# Designing a nanobody against Campylobacter peptide deformylase

The target is peptide deformylase from Campylobacter jejuni subsp. jejuni serotype O:2.

Target sequence: MVRKIITYPNPRLFLNSEIVNKFDTELHTLLDDMYETMIASNGVGLAAIQVDIPLRVLLVNIFDENDEQKKEDLLEIINPEIIPLDEEMITCTEGCLSVPDFFEEVKRYNHILLKYQDRFGEFKELEAKGFLAVAIQHENDHLNGHLFIEKISFAKRQKFDKEFKKKKKNHKKEK

Starting nanobody, numbered sequentially along its chain: EVQLVESGGGLVQAGGSLRLSCVASGITSSRGMMAWYRQPPGNERDWVATIIGDRPYYADSVKGRFTVSRDNAKNTLYLQMNSLEPEDTATYYCWDAYYLIWGQGTLVTVSS

Predicted structure:
């Protein structure tokens, strides 16, 4: 089932998400719904808080070499821990389903070790680089109540805030 | 080796139009996520437009004036720029998500 995505400035986006202790059918339903929601919204990642569930659950499903987003490449990531493997940084364009119609460049670690659990509670590790590493870090920030707009330059954040106020004002006028 | 090469920049008067091209060489396909950025003189690089699959997204400052599109058969990303203003003067760069590369840029100068 496609779920409603909550958007900035909804205060629930800033919650610190809770550890998952039960790996049951309710969690599996959430994961399946999150996948449907992410795909329906043309996303490459989604955190559970973005569908108003403050659990440490996220999905990542980036495009492959052939520009295909295959379900077999889907990562279901529960209770993640991210460890940078070096200090190399990479700048990527980021966007967010909870901050619609806005993209900007953000700097993140290029090389990480991800420790997590799958939908059955089994412990997994994944070494990630590049856009995959960026996507994992982006979604993990949601679990800690952070949006990518917190990581753009001061000047770009001021532009965003000004344009956001303008959009909100124009929306009222349309009524 | 994969490279992005921008072209189509130049000098244009305010109100004019330009079409930028970004050709990806050394690959067979780049149809995932690509973006256009611009760097005005003496300023940091700003987002202009993103395309994911065939769905475009635009910065508010260019919405309605610029159109991003691509020709997957030619591995080419386009930026059609209409109603150009002096504030659009910048070096324009393309970016590719899969290869994590930037082009070298093409200069656009809009005169009053």
């Amino acid at each position: 089932m496609v779920r409603k995505i909550i958007t900035y400035p909804n205060p629930r986006l800033f919650l610190n998400s809770e550890i998952v202790n039960k790996f049951d059918t309710e969690l599996h339903t959430l994961l399946d719904d999150m996948y449907e929601t992410m795909i329906a919204s043309n996303g490459v990642g989604l955190a559970a808080i973005q569908v108003d569930i403050p659990l440490r659950v996220l999905l990542v499903n980036i495009f492959d070499e052939n520009d295909e987003q295959k379900k077999e490449d889907l990562l279901e990531i529960i209770n993640p821990e991210i460890i940078p493997l070096d200090e190399e940084m990479i700048t990527c364009t980021e966007g967010c389903l909870s901050v619609p119609d806005f993209f900007e460049e953000v700097k993140r670690y290029n090389h990480i070790l991800l420790k997590y659990q799958d939908r059955f509670g089994e412990f997994k590790e994944l070494e990630a680089k590049g856009f995959l590493a960026v996507a994992i870090q982006h979604e993990n920030d949601h679990l800690n109540g952070h949006l990518f707009i917190e990581k753009i330059s001061f000047a770009k954040r001021q532009k965003f805030d000004k344009e956001f106020k303008k959009k909100k004002k124009n929306h009222k006028k349309e009524k | 080796e994969v490279q992005l090469v921008e072209s189509g920049g130049g000098l244009v008067q305010a109100g004019g139009s330009l079409r930028l091209s970004c050709v990806a060489s050394g690959i067979t396909s780049s149809r995932g996520m690509m973006a256009w950025y611009r760097q005005p003189p003496g300023n940091e690089r700003d987002w202009v437009a993103t395309i994911i699959g065939d769905r475009p997204y635009y910065a508010d400052s260019v919405k309605g004036r610029f159109t991003v599109s691509r020709d997957n058969a030619k591995n080419t990303l386009y930026l059609q720029m209409n109603s150009l203003e002096p504030e659009d003067t910048a070096t324009y760069y393309c970016w590719d998500a899969y290869y994590l590369i930037w082009g070298q840029g093409t200069l656009v100068t809009v005169s009053s």

All structures and binding outcomes here are computed predictions, not assay measurements.

## CDR3 at the target's F131

The first mutant, A97R, is predicted to bind much more weakly than the starting design, which remains the current lead. The binder's A97 rests against F131 on a target helix, whereas the mutant has no reliable modelled pose. A long, charged side chain probably fits poorly against this aromatic surface.

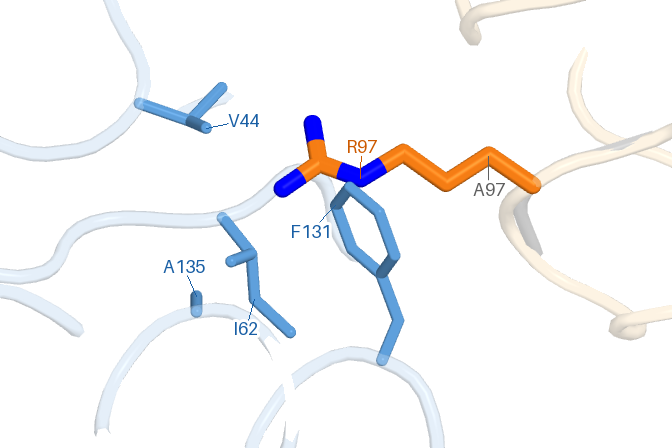
A97R laid onto the starting pose, with the old side chain gray, the new one orange and target V44, I62, F131 and A135 blue. Throughout, dashed lines are the polar contacts of just the one model drawn; the description keeps to bonds found in a majority of the models.

## CDR2 around the target's F103

Y57N is expected to hurt greatly and is dropped. The binder's Y57 packs against F103 on a target strand, and with asparagine no dependable pose emerges. Losing contact between aromatic rings is a plausible cause.

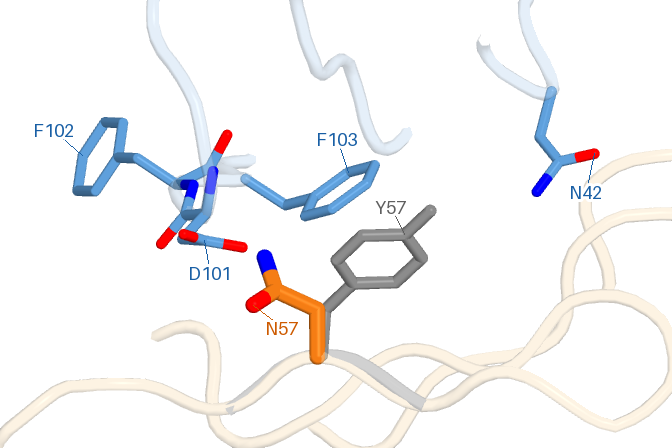
Y57N overlaid on the starting pose, near target N42, D101, F102 and F103.

T50S is also predicted to bind far more weakly. The binder's T50 touches the same F103, and removing just its methyl group leaves the pose uncertain. Serine may be too small to fill this spot.

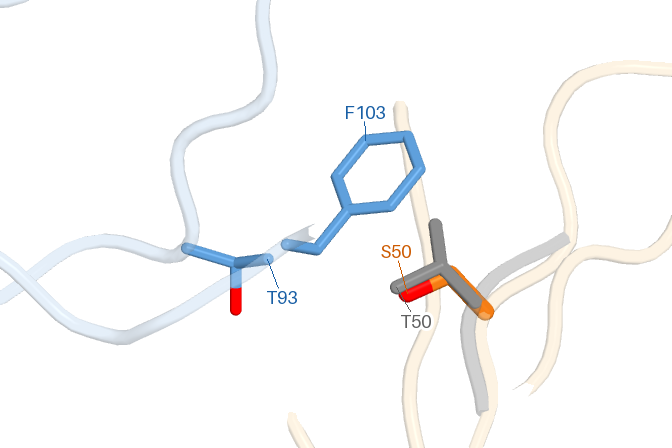
T50S overlaid on the starting pose, beside target T93 and F103.

With I52V, predicted binding weakens, though less severely, so the starting design stays. The binder's I52 lies against target F63 and F103. The mutant cannot be placed with confidence, perhaps because the shorter valine lacks the reach needed here.

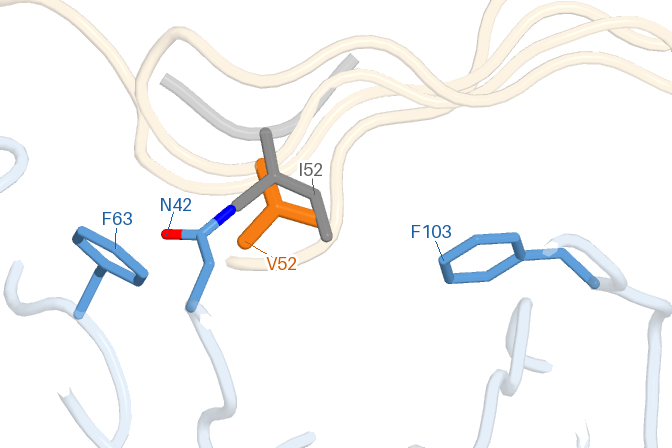
I52V with target N42, F63 and F103.

## CDR3 at the acidic loop

Y98R is predicted to bind much more tightly and becomes the current lead. The binder's tyrosine lies against target D64 and E65; arginine keeps touching E65 and adds a hydrogen bond to its backbone. A positively charged hydrogen-bond donor likely suits this acidic loop, which also carries D67.

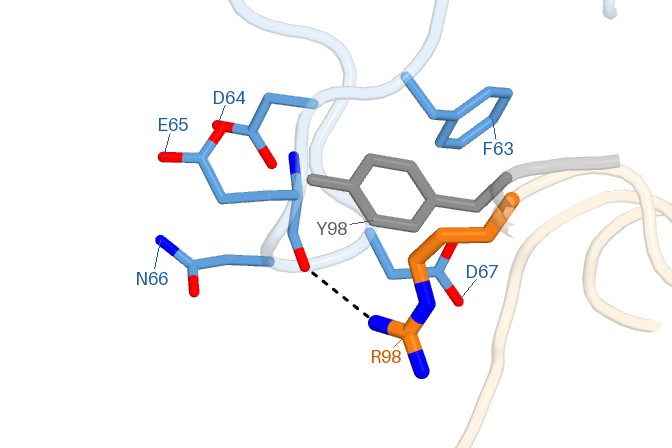
Y98R beside the target loop from F63 to D67.

## CDR1 and CDR2 along the strands and loops

M33L is expected to make little difference and is not kept. The binder's methionine touches target T93 and F103, while leucine retains only T93. A similarly sized hydrophobic residue seems sufficient, even without reaching F103.

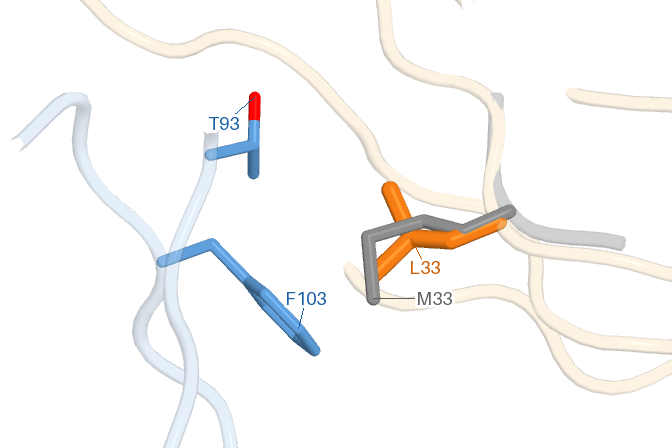
M33L with target T93 and F103.

Predicted binding is also about unchanged for I52Q, so the current lead stands. Binder position 52 trades packing on target F103 for backbone-mediated hydrogen bonding with target N42. Elsewhere, binder S30 loses its hydrogen bond to target D67, and binder W47 its contact with target D101. Gains and losses may cancel.

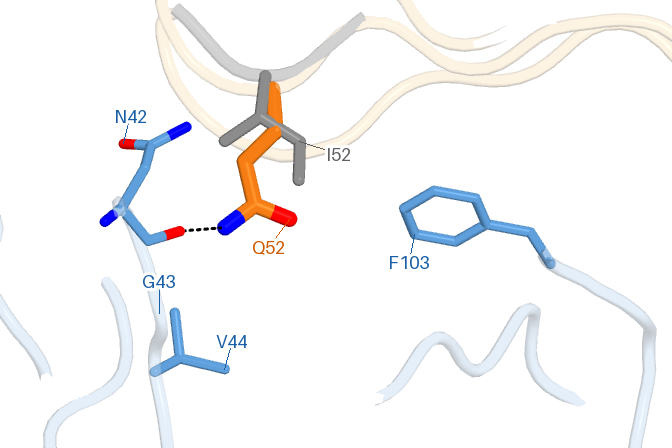
I52Q with target N42, G43, V44 and F103.

The double mutant M33V/Y57S is expected to hurt badly and is discarded. Binder V33 makes no lasting contact where methionine reached target T93 and F103, while S57 still touches F103, though without a ring. Both side chains shrink, and either or both could be responsible.

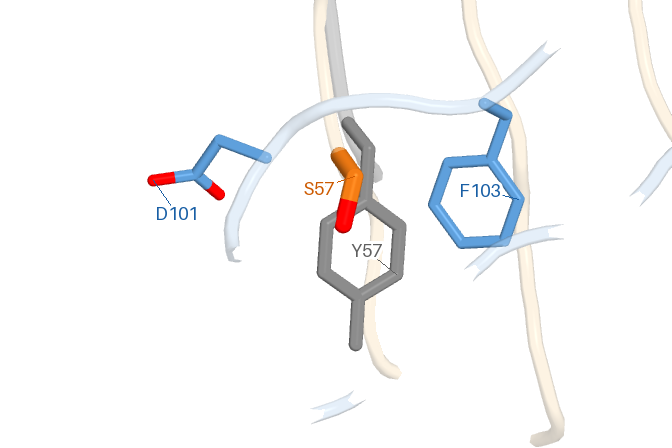
The Y57S mutation of this pair, with target D101 and F103.

R31K is expected to help and joins Y98R in the current lead. Both arginine and lysine hydrogen-bond to target D67 through the binder's backbone. Elsewhere, binder W47 loses contact with target D101, and binder K63 approaches the like-charged target K167. These changes do not explain the gain.

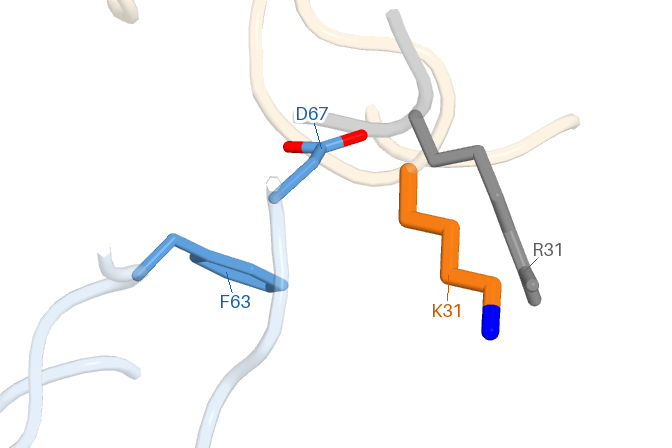
R31K with target F63 and D67.

R55F leaves predicted binding about where it was and is not adopted. The binder's arginine only grazes target N42, whereas phenylalanine packs against it. Extra contact with this polar loop residue apparently adds little.

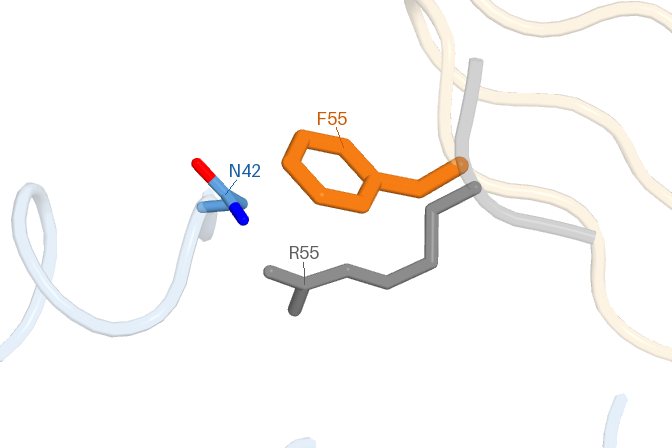
R55F beside target N42.

## CDR1 and CDR3 from the acidic loop to I90

A35S/R98Q is predicted to bind far more weakly than the current lead and is set aside. Binder position 35 skims target T93 as either residue. Neutral Q98 gives up arginine's hydrogen bond to the target's E65 backbone and only brushes E65 and D67, while binder Y37 stops packing on T93. Position 98 is the likelier cause, but the mutations are not tested separately.

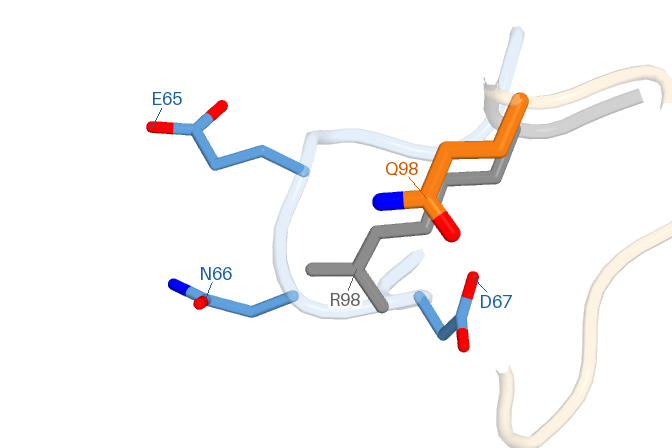
The R98Q mutation of this pair, with target E65, N66 and D67.

For L100M, no appreciable change in binding is predicted, so leucine stays. Methionine keeps the binder's contacts with target I90, G130 and F131 and adds C92. This largely nonpolar patch seems to accept either side chain without rewarding the extra reach.

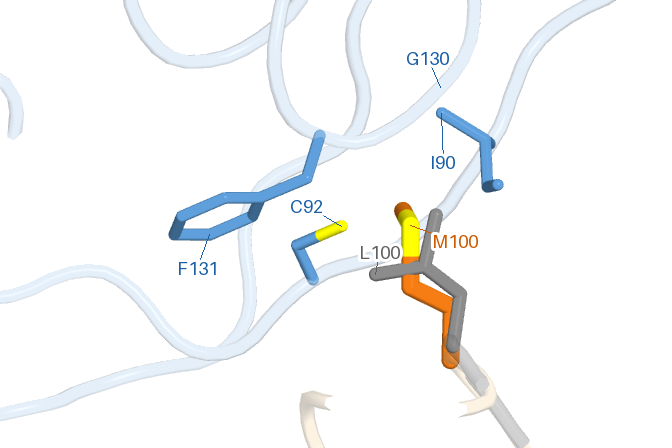
L100M with target I90, C92, G130 and F131.

## CDR2 between the target's F103 and N42

T50N is expected to neither help nor hurt, and the current lead is unchanged. Like threonine, the binder's asparagine packs on target F103. Both are polar and larger than serine, which may matter, although T50S was made in an earlier background.

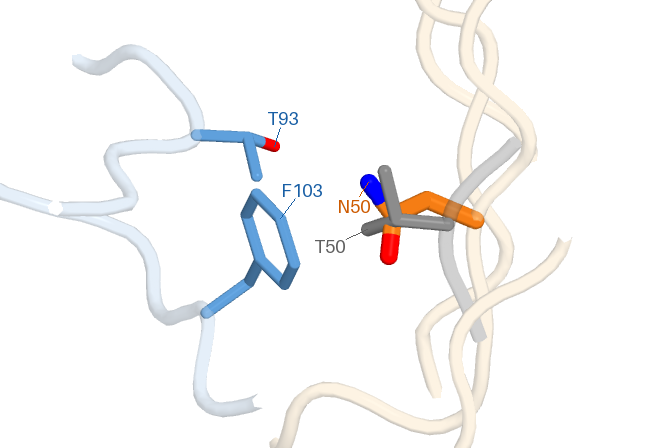
T50N with target T93 and F103.

A large drop in predicted binding rules out T50V/R55Y. Binder V50 still touches target F103, and Y55 packs on N42, which arginine only grazed. The framework contacts shift, however. Binder Y37 loses its packing on target E104 and its hydrogen bond to the E105 backbone. Binder W47 exchanges its backbone hydrogen bond to E104 for a bond to the F103 backbone and touches D101, while binder A97 regains target F131. Disturbed bonding along this strand may explain the drop, but neither mutation can be singled out.

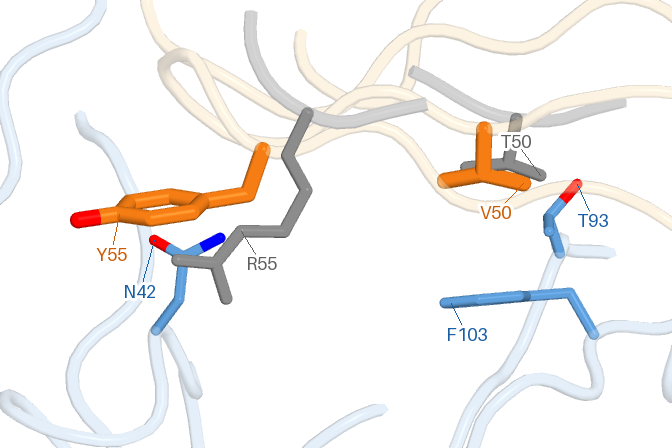
T50V/R55Y with target N42, T93 and F103.

## CDR1 and CDR3 around the target's F131

G32Y/L100V is predicted to bind more tightly and becomes the current lead. The binder's G32 makes only glancing contact with target F63 and D67, whereas tyrosine packs against V44, F63 and F131. Binder V100 keeps target I90 and F131 and trades G130 for C92, and binder A97 again meets F131. Filling a hydrophobic patch with a ring is a reasonable explanation, though the gain belongs to the pair.

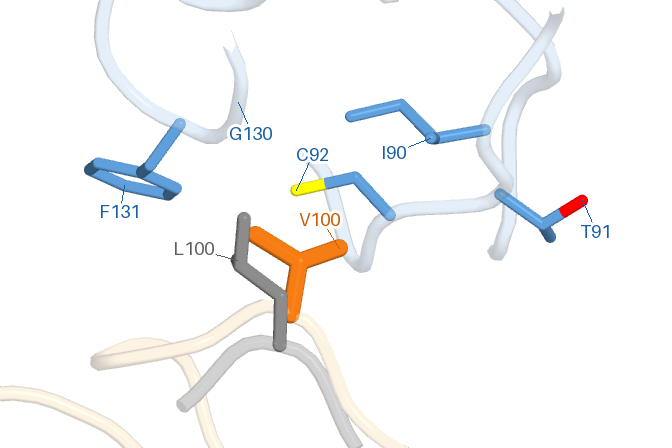
The L100V mutation of this pair, with target I90, T91, C92, G130 and F131.

## What this target wants from a binder

The best design carries R31K/G32Y/Y98R/L100V. It has a confidently modelled interface and is predicted to bind far more tightly than the starting nanobody.

Final sequence: EVQLVESGGGLVQAGGSLRLSCVASGITSSKYMMAWYRQPPGNERDWVATIIGDRPYYADSVKGRFTVSRDNAKNTLYLQMNSLEPEDTATYYCWDARYVIWGQGTLVTVSS

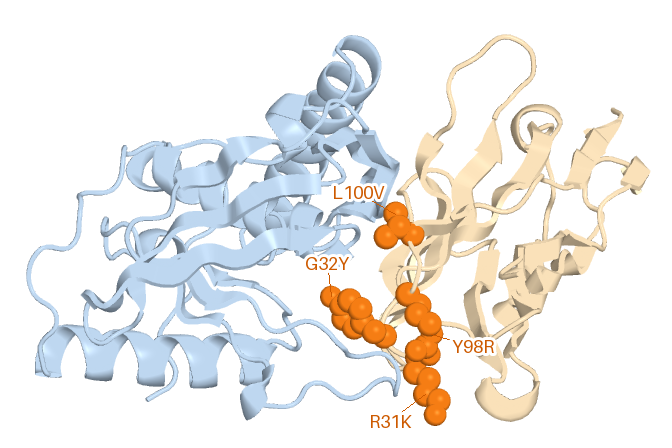
The final complex, with the target pale blue, the binder pale orange and the mutated side chains as orange spheres.

At the target's acidic loop, the predictions favor arginine at binder position 98, which in the final model hydrogen-bonds to the E65 backbone and forms a salt bridge with D67, and lysine at 31. Around target F131 they favor a small residue at 97 and, as a pair, tyrosine at 32 with valine at 100. Methionine or leucine serves at 33. Against target F103 they favor tyrosine at 57 and threonine or asparagine at 50, while 52 accepts isoleucine or glutamine.

The framework also carries much of the modelled interface, although it is never mutated here. Binder Y37 and W47 pack and hydrogen-bond along the target's strands, and binder R45, D46 and D60 form salt bridges with target E105, K159 and K167, respectively.

The predictions argue against arginine at 97, shorter side chains at 50, 52 and 57, and combinations that remove the hydrogen bond from 98 or disturb the framework's hold on target E104 and E105.